# Substitutions in a nanobody against TonB

The starting design was a 123-residue nanobody modelled against the bacterial protein TonB.

Target sequence: MKALKVLLVFGFTYLLSGSLFSADKGYLEDGTTVVEVARVSFPAPEFPRRALRLGVEGTVRLEFDIAADGSVLDPYVVESNPPGVFDRNAIKAVRKALYEPPTYNGASVKVNNVQIDLTFKLD

Starting nanobody: QVQLVETGGGLVQAGGSLRLSCVASGGTDRISILGWFRQAPGKERDFVAGIIPVFDAIYYQDSVKGRFTISRDNAKNTVYLQMNSLKPEDTAVYYCKAYVEDSDDPDGVYDVWGRGTLVTVSS

Modelled complex:
């Protein structure tokens, strides 16, 4: 699809022209060696309908592991504000996130304890 | 619900070639990552190669780049691993793996592993 491929190229250029893109990070099994991980796909979380109607915004901090094939393992909410409002939608989104298979010194690795913040904002 | 069956393993001399096949059945449209891991004797299971179907994005561990090729036949729900220029260190049980969105829980995902197929590369 020519139009879809143009949008993907534009999206890639969008990353180059936007704000500084913080890499997601985690650790090797030693708990101290930092490994950067790159997102391939991260679906936008669904906004909860009641929060949308009430105009409520918030944040969720998630922690999870990334398997050597780039799949997400064992996500959970570390903290959220307001508590409980966005948690389920944040977990749903991260379960469907896909990462480039992580590497360290040329070897495929599992990456542990990746933390990210998801922000739920209204336009 | 998704099931994976590997075939094509065997004994081959160094420098030789093998093609592994993995046939997927049951809900294959929900597979987010499909690929290969291997486990050498006394070692942990290592990532070898993977595909993210929606983007047709392909990844290889560095030690197999240029020698191994992963590919799909969507009509047959089959992923292949063409292994060329085989070395004794490629000796392992090769596992097909899928990362799958759960049809019974649209917020959930699960891993599926095949039973494995043994590849032995003699020097």

The nanobody sat on TonB using all three CDRs and part of its framework. CDR1 and CDR2 met around target Leu98, and CDR2 also reached target Val40 and Pro101. Framework residues Phe37 and Phe47 lay against target Asp69, while CDR3 ran from there along a strand to the target helix carrying Lys92, Arg95 and Lys96.

Numbering is sequential along each chain and follows no antibody scheme. All structures and outcomes here were computed, and none was tested in the laboratory.

## Step 1: Y59K

Binder Tyr59, in CDR2, rested against target Glu100 and Pro101. Replacing it with lysine was predicted to weaken binding severely, and no reliable pose emerged. Although lysine could in principle pair with the glutamate, the ring's packing probably mattered more.

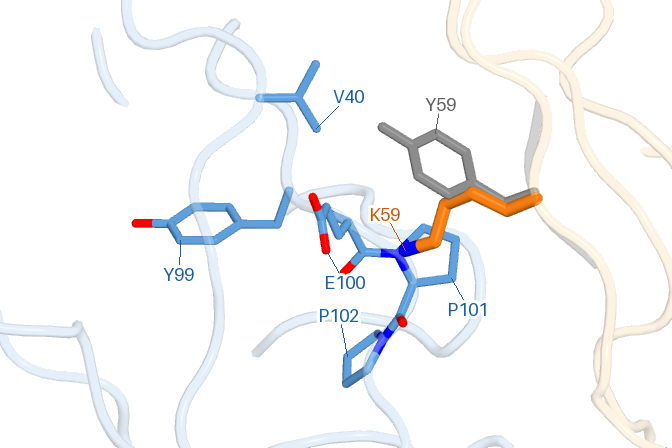
Y59K overlaid on the earlier pose near target Glu100 and Pro101, with the old side chain gray, the new one orange and target residues blue. Throughout, dashed lines are the polar contacts of just the one model drawn; the discussion ignores those that don't recur across predictions.

## Step 2: I52L

Ile52 in CDR2 touched target Val40 and Leu98. Leucine here was predicted to be very damaging. The variant could not be placed with confidence, which suggests that this hydrophobic patch was sensitive to where the side chain branched.

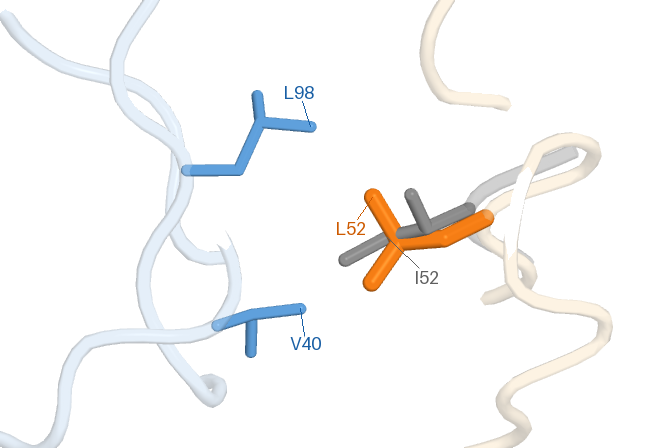
I52L overlaid on the earlier pose, beside target Val40 and Leu98.

## Step 3: Y59M/K97E/Y99E

Two CDR3 residues changed along with binder Tyr59. Lys97 had formed a salt bridge with target Asp69 and a hydrogen bond to Ser71. Binder Tyr99 had touched target Ser71 and Leu98 and bonded to the backbone of Val72 and Arg95.

The combination was predicted to weaken binding greatly and gave no dependable pose. Repulsion between the new glutamates and target Asp69 is plausible, but no single substitution can be blamed.

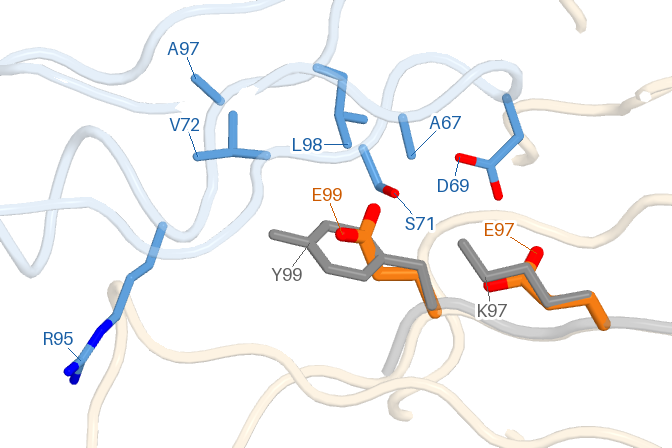
K97E and Y99E overlaid on the earlier pose, near target Asp69, Ser71, Val72 and Arg95.

## Step 4: Y99R

Binder Tyr99, which spanned the target's strand and helix, was next changed alone. Arginine was predicted to strengthen binding, and this variant became the current lead.

Arg99 kept the contact with target Ser71 and the backbone hydrogen bonds, but left Leu98. Binder Asp107 traded its salt bridge to target Arg88 and its backbone bond to Arg95 for a salt bridge and packing with Arg95, while binder Val109 reached target Lys96. The gain may reflect arginine's ability to donate hydrogen bonds to backbone carbonyls, the rearranged CDR3 contacts, or both.

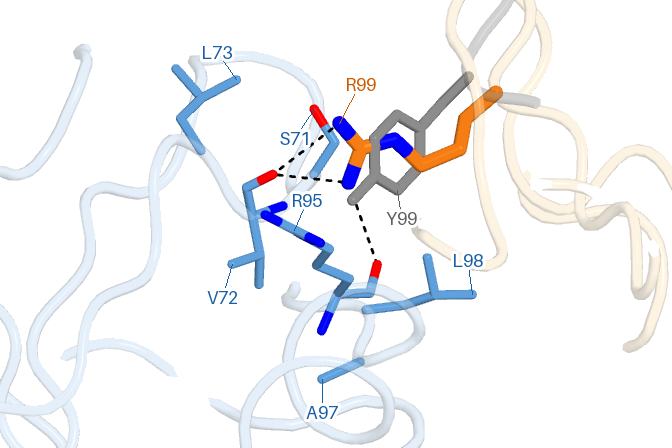
Y99R with target Ser71, Val72, Arg95 and Leu98.

## Step 5: F55L/Y59H/V109R

In the current lead, Phe55 touched target Val40 and Ser41, Tyr59 covered target Glu100 and Pro101, and Val109 met target Arg95 and Lys96. Changing all three was predicted to be highly damaging, with no trustworthy pose. Losing the tyrosine or bringing arginine to a positively charged helix could each have contributed.

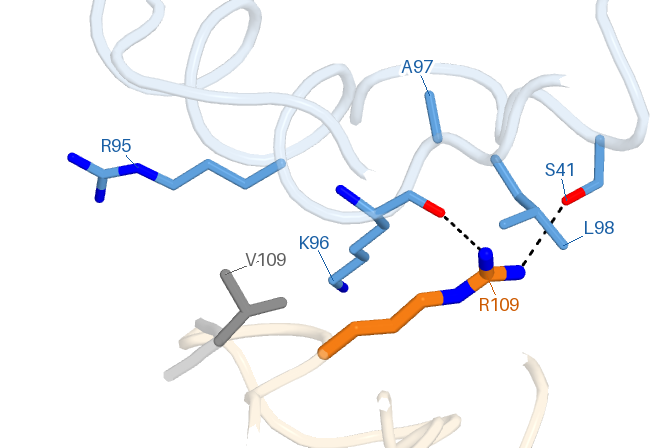
V109R with target Arg95, Lys96 and Leu98.

## Step 6: K97R

Binder Lys97 engaged target Asp69 and Ser71. Arginine preserved its charge, yet was predicted to weaken binding sharply. The pose became uncertain, perhaps because the broad guanidinium group did not fit where lysine's compact tip had sat.

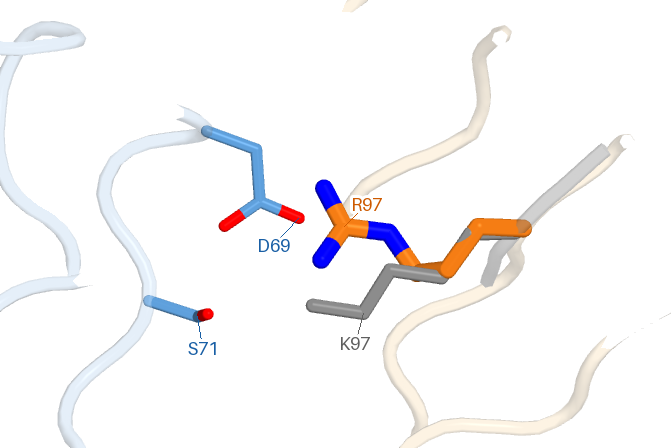
K97R overlaid on the earlier pose, beside target Asp69 and Ser71.

## Step 7: I33V

Ile33 in CDR1 lay against target Asp69, Ser71 and Leu98. Shortening it to valine was predicted to weaken binding. Val33 no longer reached target Ser71, and binder Ser32 lost touch with target Leu98. The smaller side chain probably left the site underfilled.

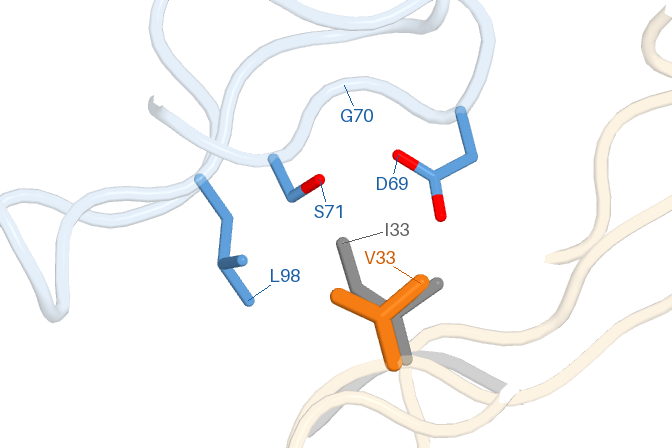
I33V with target Asp69, Gly70, Ser71 and Leu98.

## Step 8: Y59S

Serine replaced binder Tyr59 over target Glu100 and Pro101. The substitution was predicted to be strongly damaging. Ser59 retained only the proline contact, and binder Arg99 lost its bond to the backbone of target Arg95. A hydroxyl without the ring apparently covered too little of this loop.

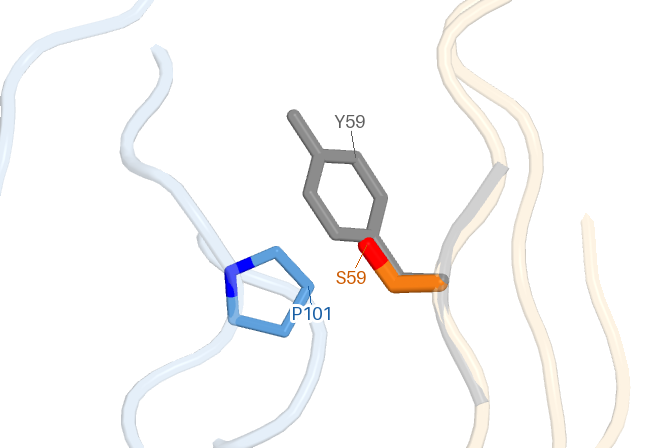
Y59S beside target Pro101, with the old binder overlaid on the new pose.

## Step 9: I33L

Binder Ile33, in contact with target Asp69, Ser71 and Leu98, was changed to leucine. This was predicted to be advantageous, and I33L joined Y99R in the current lead.

Leu33 kept the same partners, while binder Ser32 and Asp107 lost packing against target Leu98 and Arg95, respectively. The contacts do not explain the gain, though leucine's shape may have fitted better.

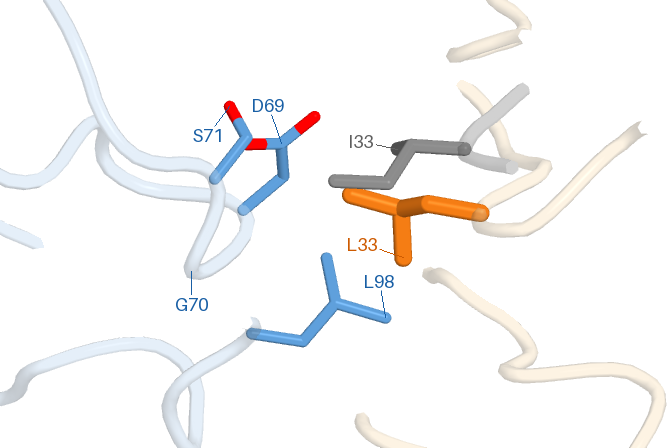
I33L with target Asp69, Gly70, Ser71 and Leu98.

## Step 10: F55L

Phe55 in CDR2 leaned on target Val40 and Ser41. Leucine was predicted to be tolerated, with no clear change, and was not carried forward. Leu55 only grazed Val40, so the ring's packing seemed to contribute little.

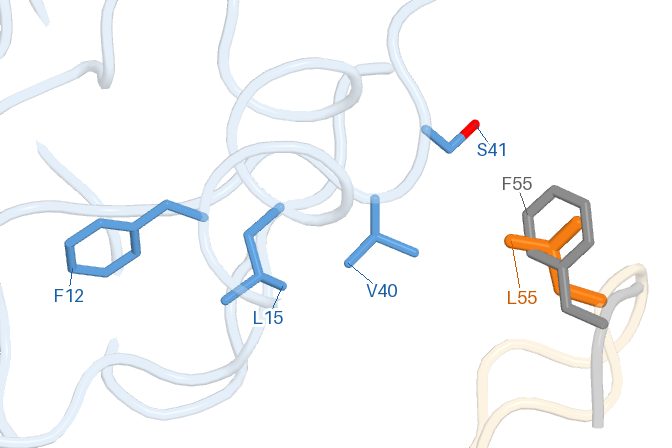
F55L with target Phe12, Leu15, Val40 and Ser41.

## Step 11: R99I

Binder Arg99 touched target Ser71 and hydrogen-bonded to the Val72 backbone. With isoleucine, binding was predicted to weaken greatly, and no convincing pose was found. A short, nonpolar side chain cannot supply that hydrogen bond, which likely contributed to the loss.

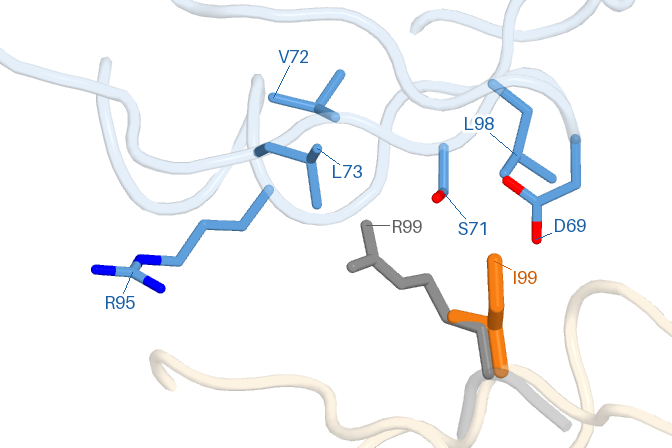
R99I with target Ser71, Val72, Arg95 and Leu98.

## Step 12: K97F

Phenylalanine took the place of binder Lys97, the partner of target Asp69 and Ser71. It was predicted to be severely damaging and left the binding mode unresolved. The bulky, uncharged ring probably crowded the aspartate while offering it no salt bridge.

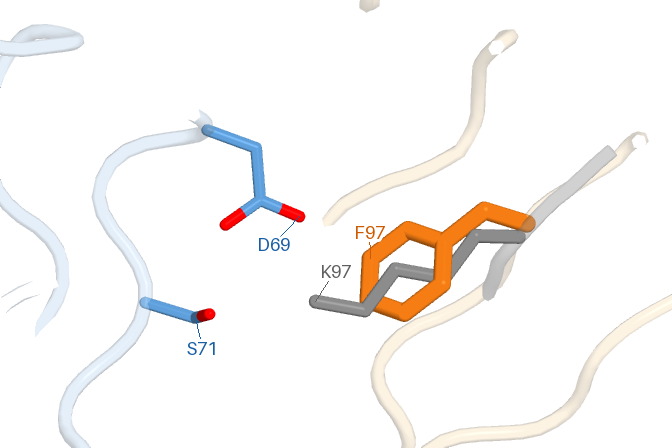
K97F overlaid on the earlier pose, beside target Asp69 and Ser71.

## Step 13: R30G/L34I/A57I

Arg30 and Leu34 in CDR1 and Ala57 in CDR2 had no consistent contact with TonB. Together, their substitutions were predicted to strengthen binding, and all three entered the current lead.

Gly30 and Ile34 remained off the interface, Ile57 brushed target Val40, and binder Asp107 regained its packing against target Arg95. An indirect effect on loop shape is possible, but the benefit cannot be assigned to any one substitution.

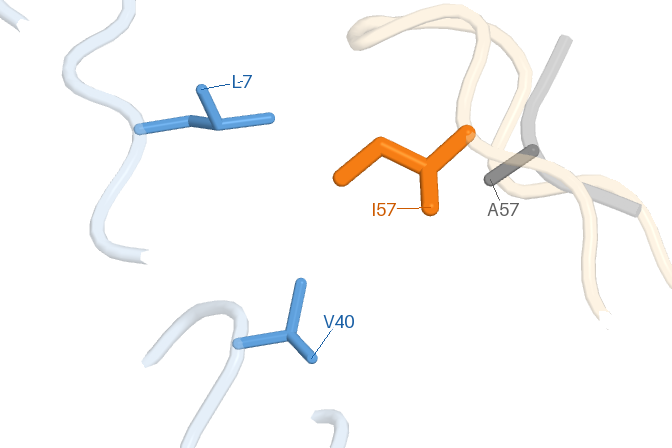
A57I with target Leu7 and Val40.

## Step 14: Y59I

Binder Tyr59 still lay across target Glu100 and Pro101. Isoleucine in its place was predicted to weaken binding by a wide margin. Ile59 held only the proline, and binder Arg99 lost its bond to the target Arg95 backbone, although binder Ile57 settled against target Val40. The resemblance to Y59S suggests that hydrophobicity could not replace tyrosine's reach and flat face.

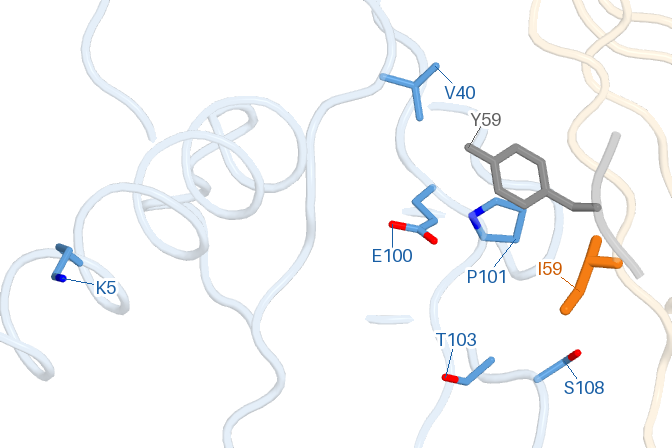
Y59I with target Val40, Glu100 and Pro101.

## Step 15: F55Q

Glutamine replaced binder Phe55, which had contacted target Val40 and Ser41. Predicted binding was essentially unchanged, so the current lead kept phenylalanine. Gln55 made only glancing contact with Ser41, again implying that this position carried little of the interface.

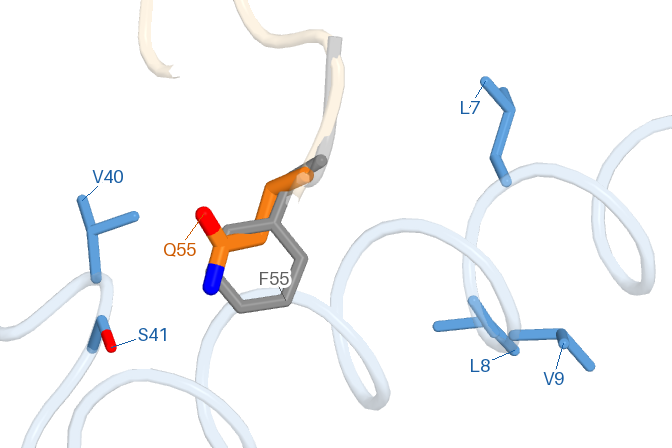
F55Q with target Leu7, Leu8, Val9, Val40 and Ser41.

## The final design and what TonB favors

The best design carried R30G/I33L/L34I/A57I/Y99R. It was predicted to bind far better than the start, with a confidently modelled interface.

Final nanobody: QVQLVETGGGLVQAGGSLRLSCVASGGTDGISLIGWFRQAPGKERDFVAGIIPVFDIIYYQDSVKGRFTISRDNAKNTVYLQMNSLKPEDTAVYYCKARVEDSDDPDGVYDVWGRGTLVTVSS

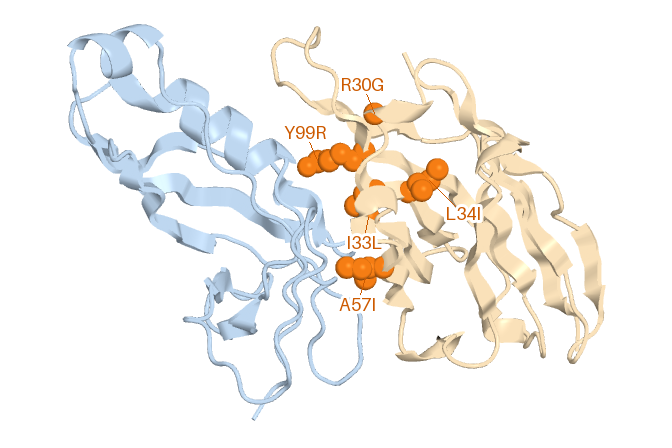
The final complex, with TonB pale blue, the nanobody pale orange and side chains that differ from the start as orange spheres.

The predictions favored a binder with lysine at 97 to pair with target Asp69, tyrosine at 59 to cover target Glu100 and Pro101, and isoleucine at 52 against target Val40 and Leu98. Binder position 99 did best with a long hydrogen-bond donor reaching the target backbone, arginine ahead of tyrosine. At binder position 33, leucine was preferred to isoleucine, and isoleucine to valine. Binder Phe37, Phe47 and Asp107 also sat in the interface but were never varied, whereas position 55 accepted both leucine and glutamine.

The predictions argued against replacing binder Tyr59, shrinking residue 33, or putting nonpolar side chains at 97 and 99. They also gave no reason to assume that a conservative substitution is safe: isoleucine to leucine was favored at 33 but strongly disfavored at 52, and keeping the positive charge at 97 was not enough.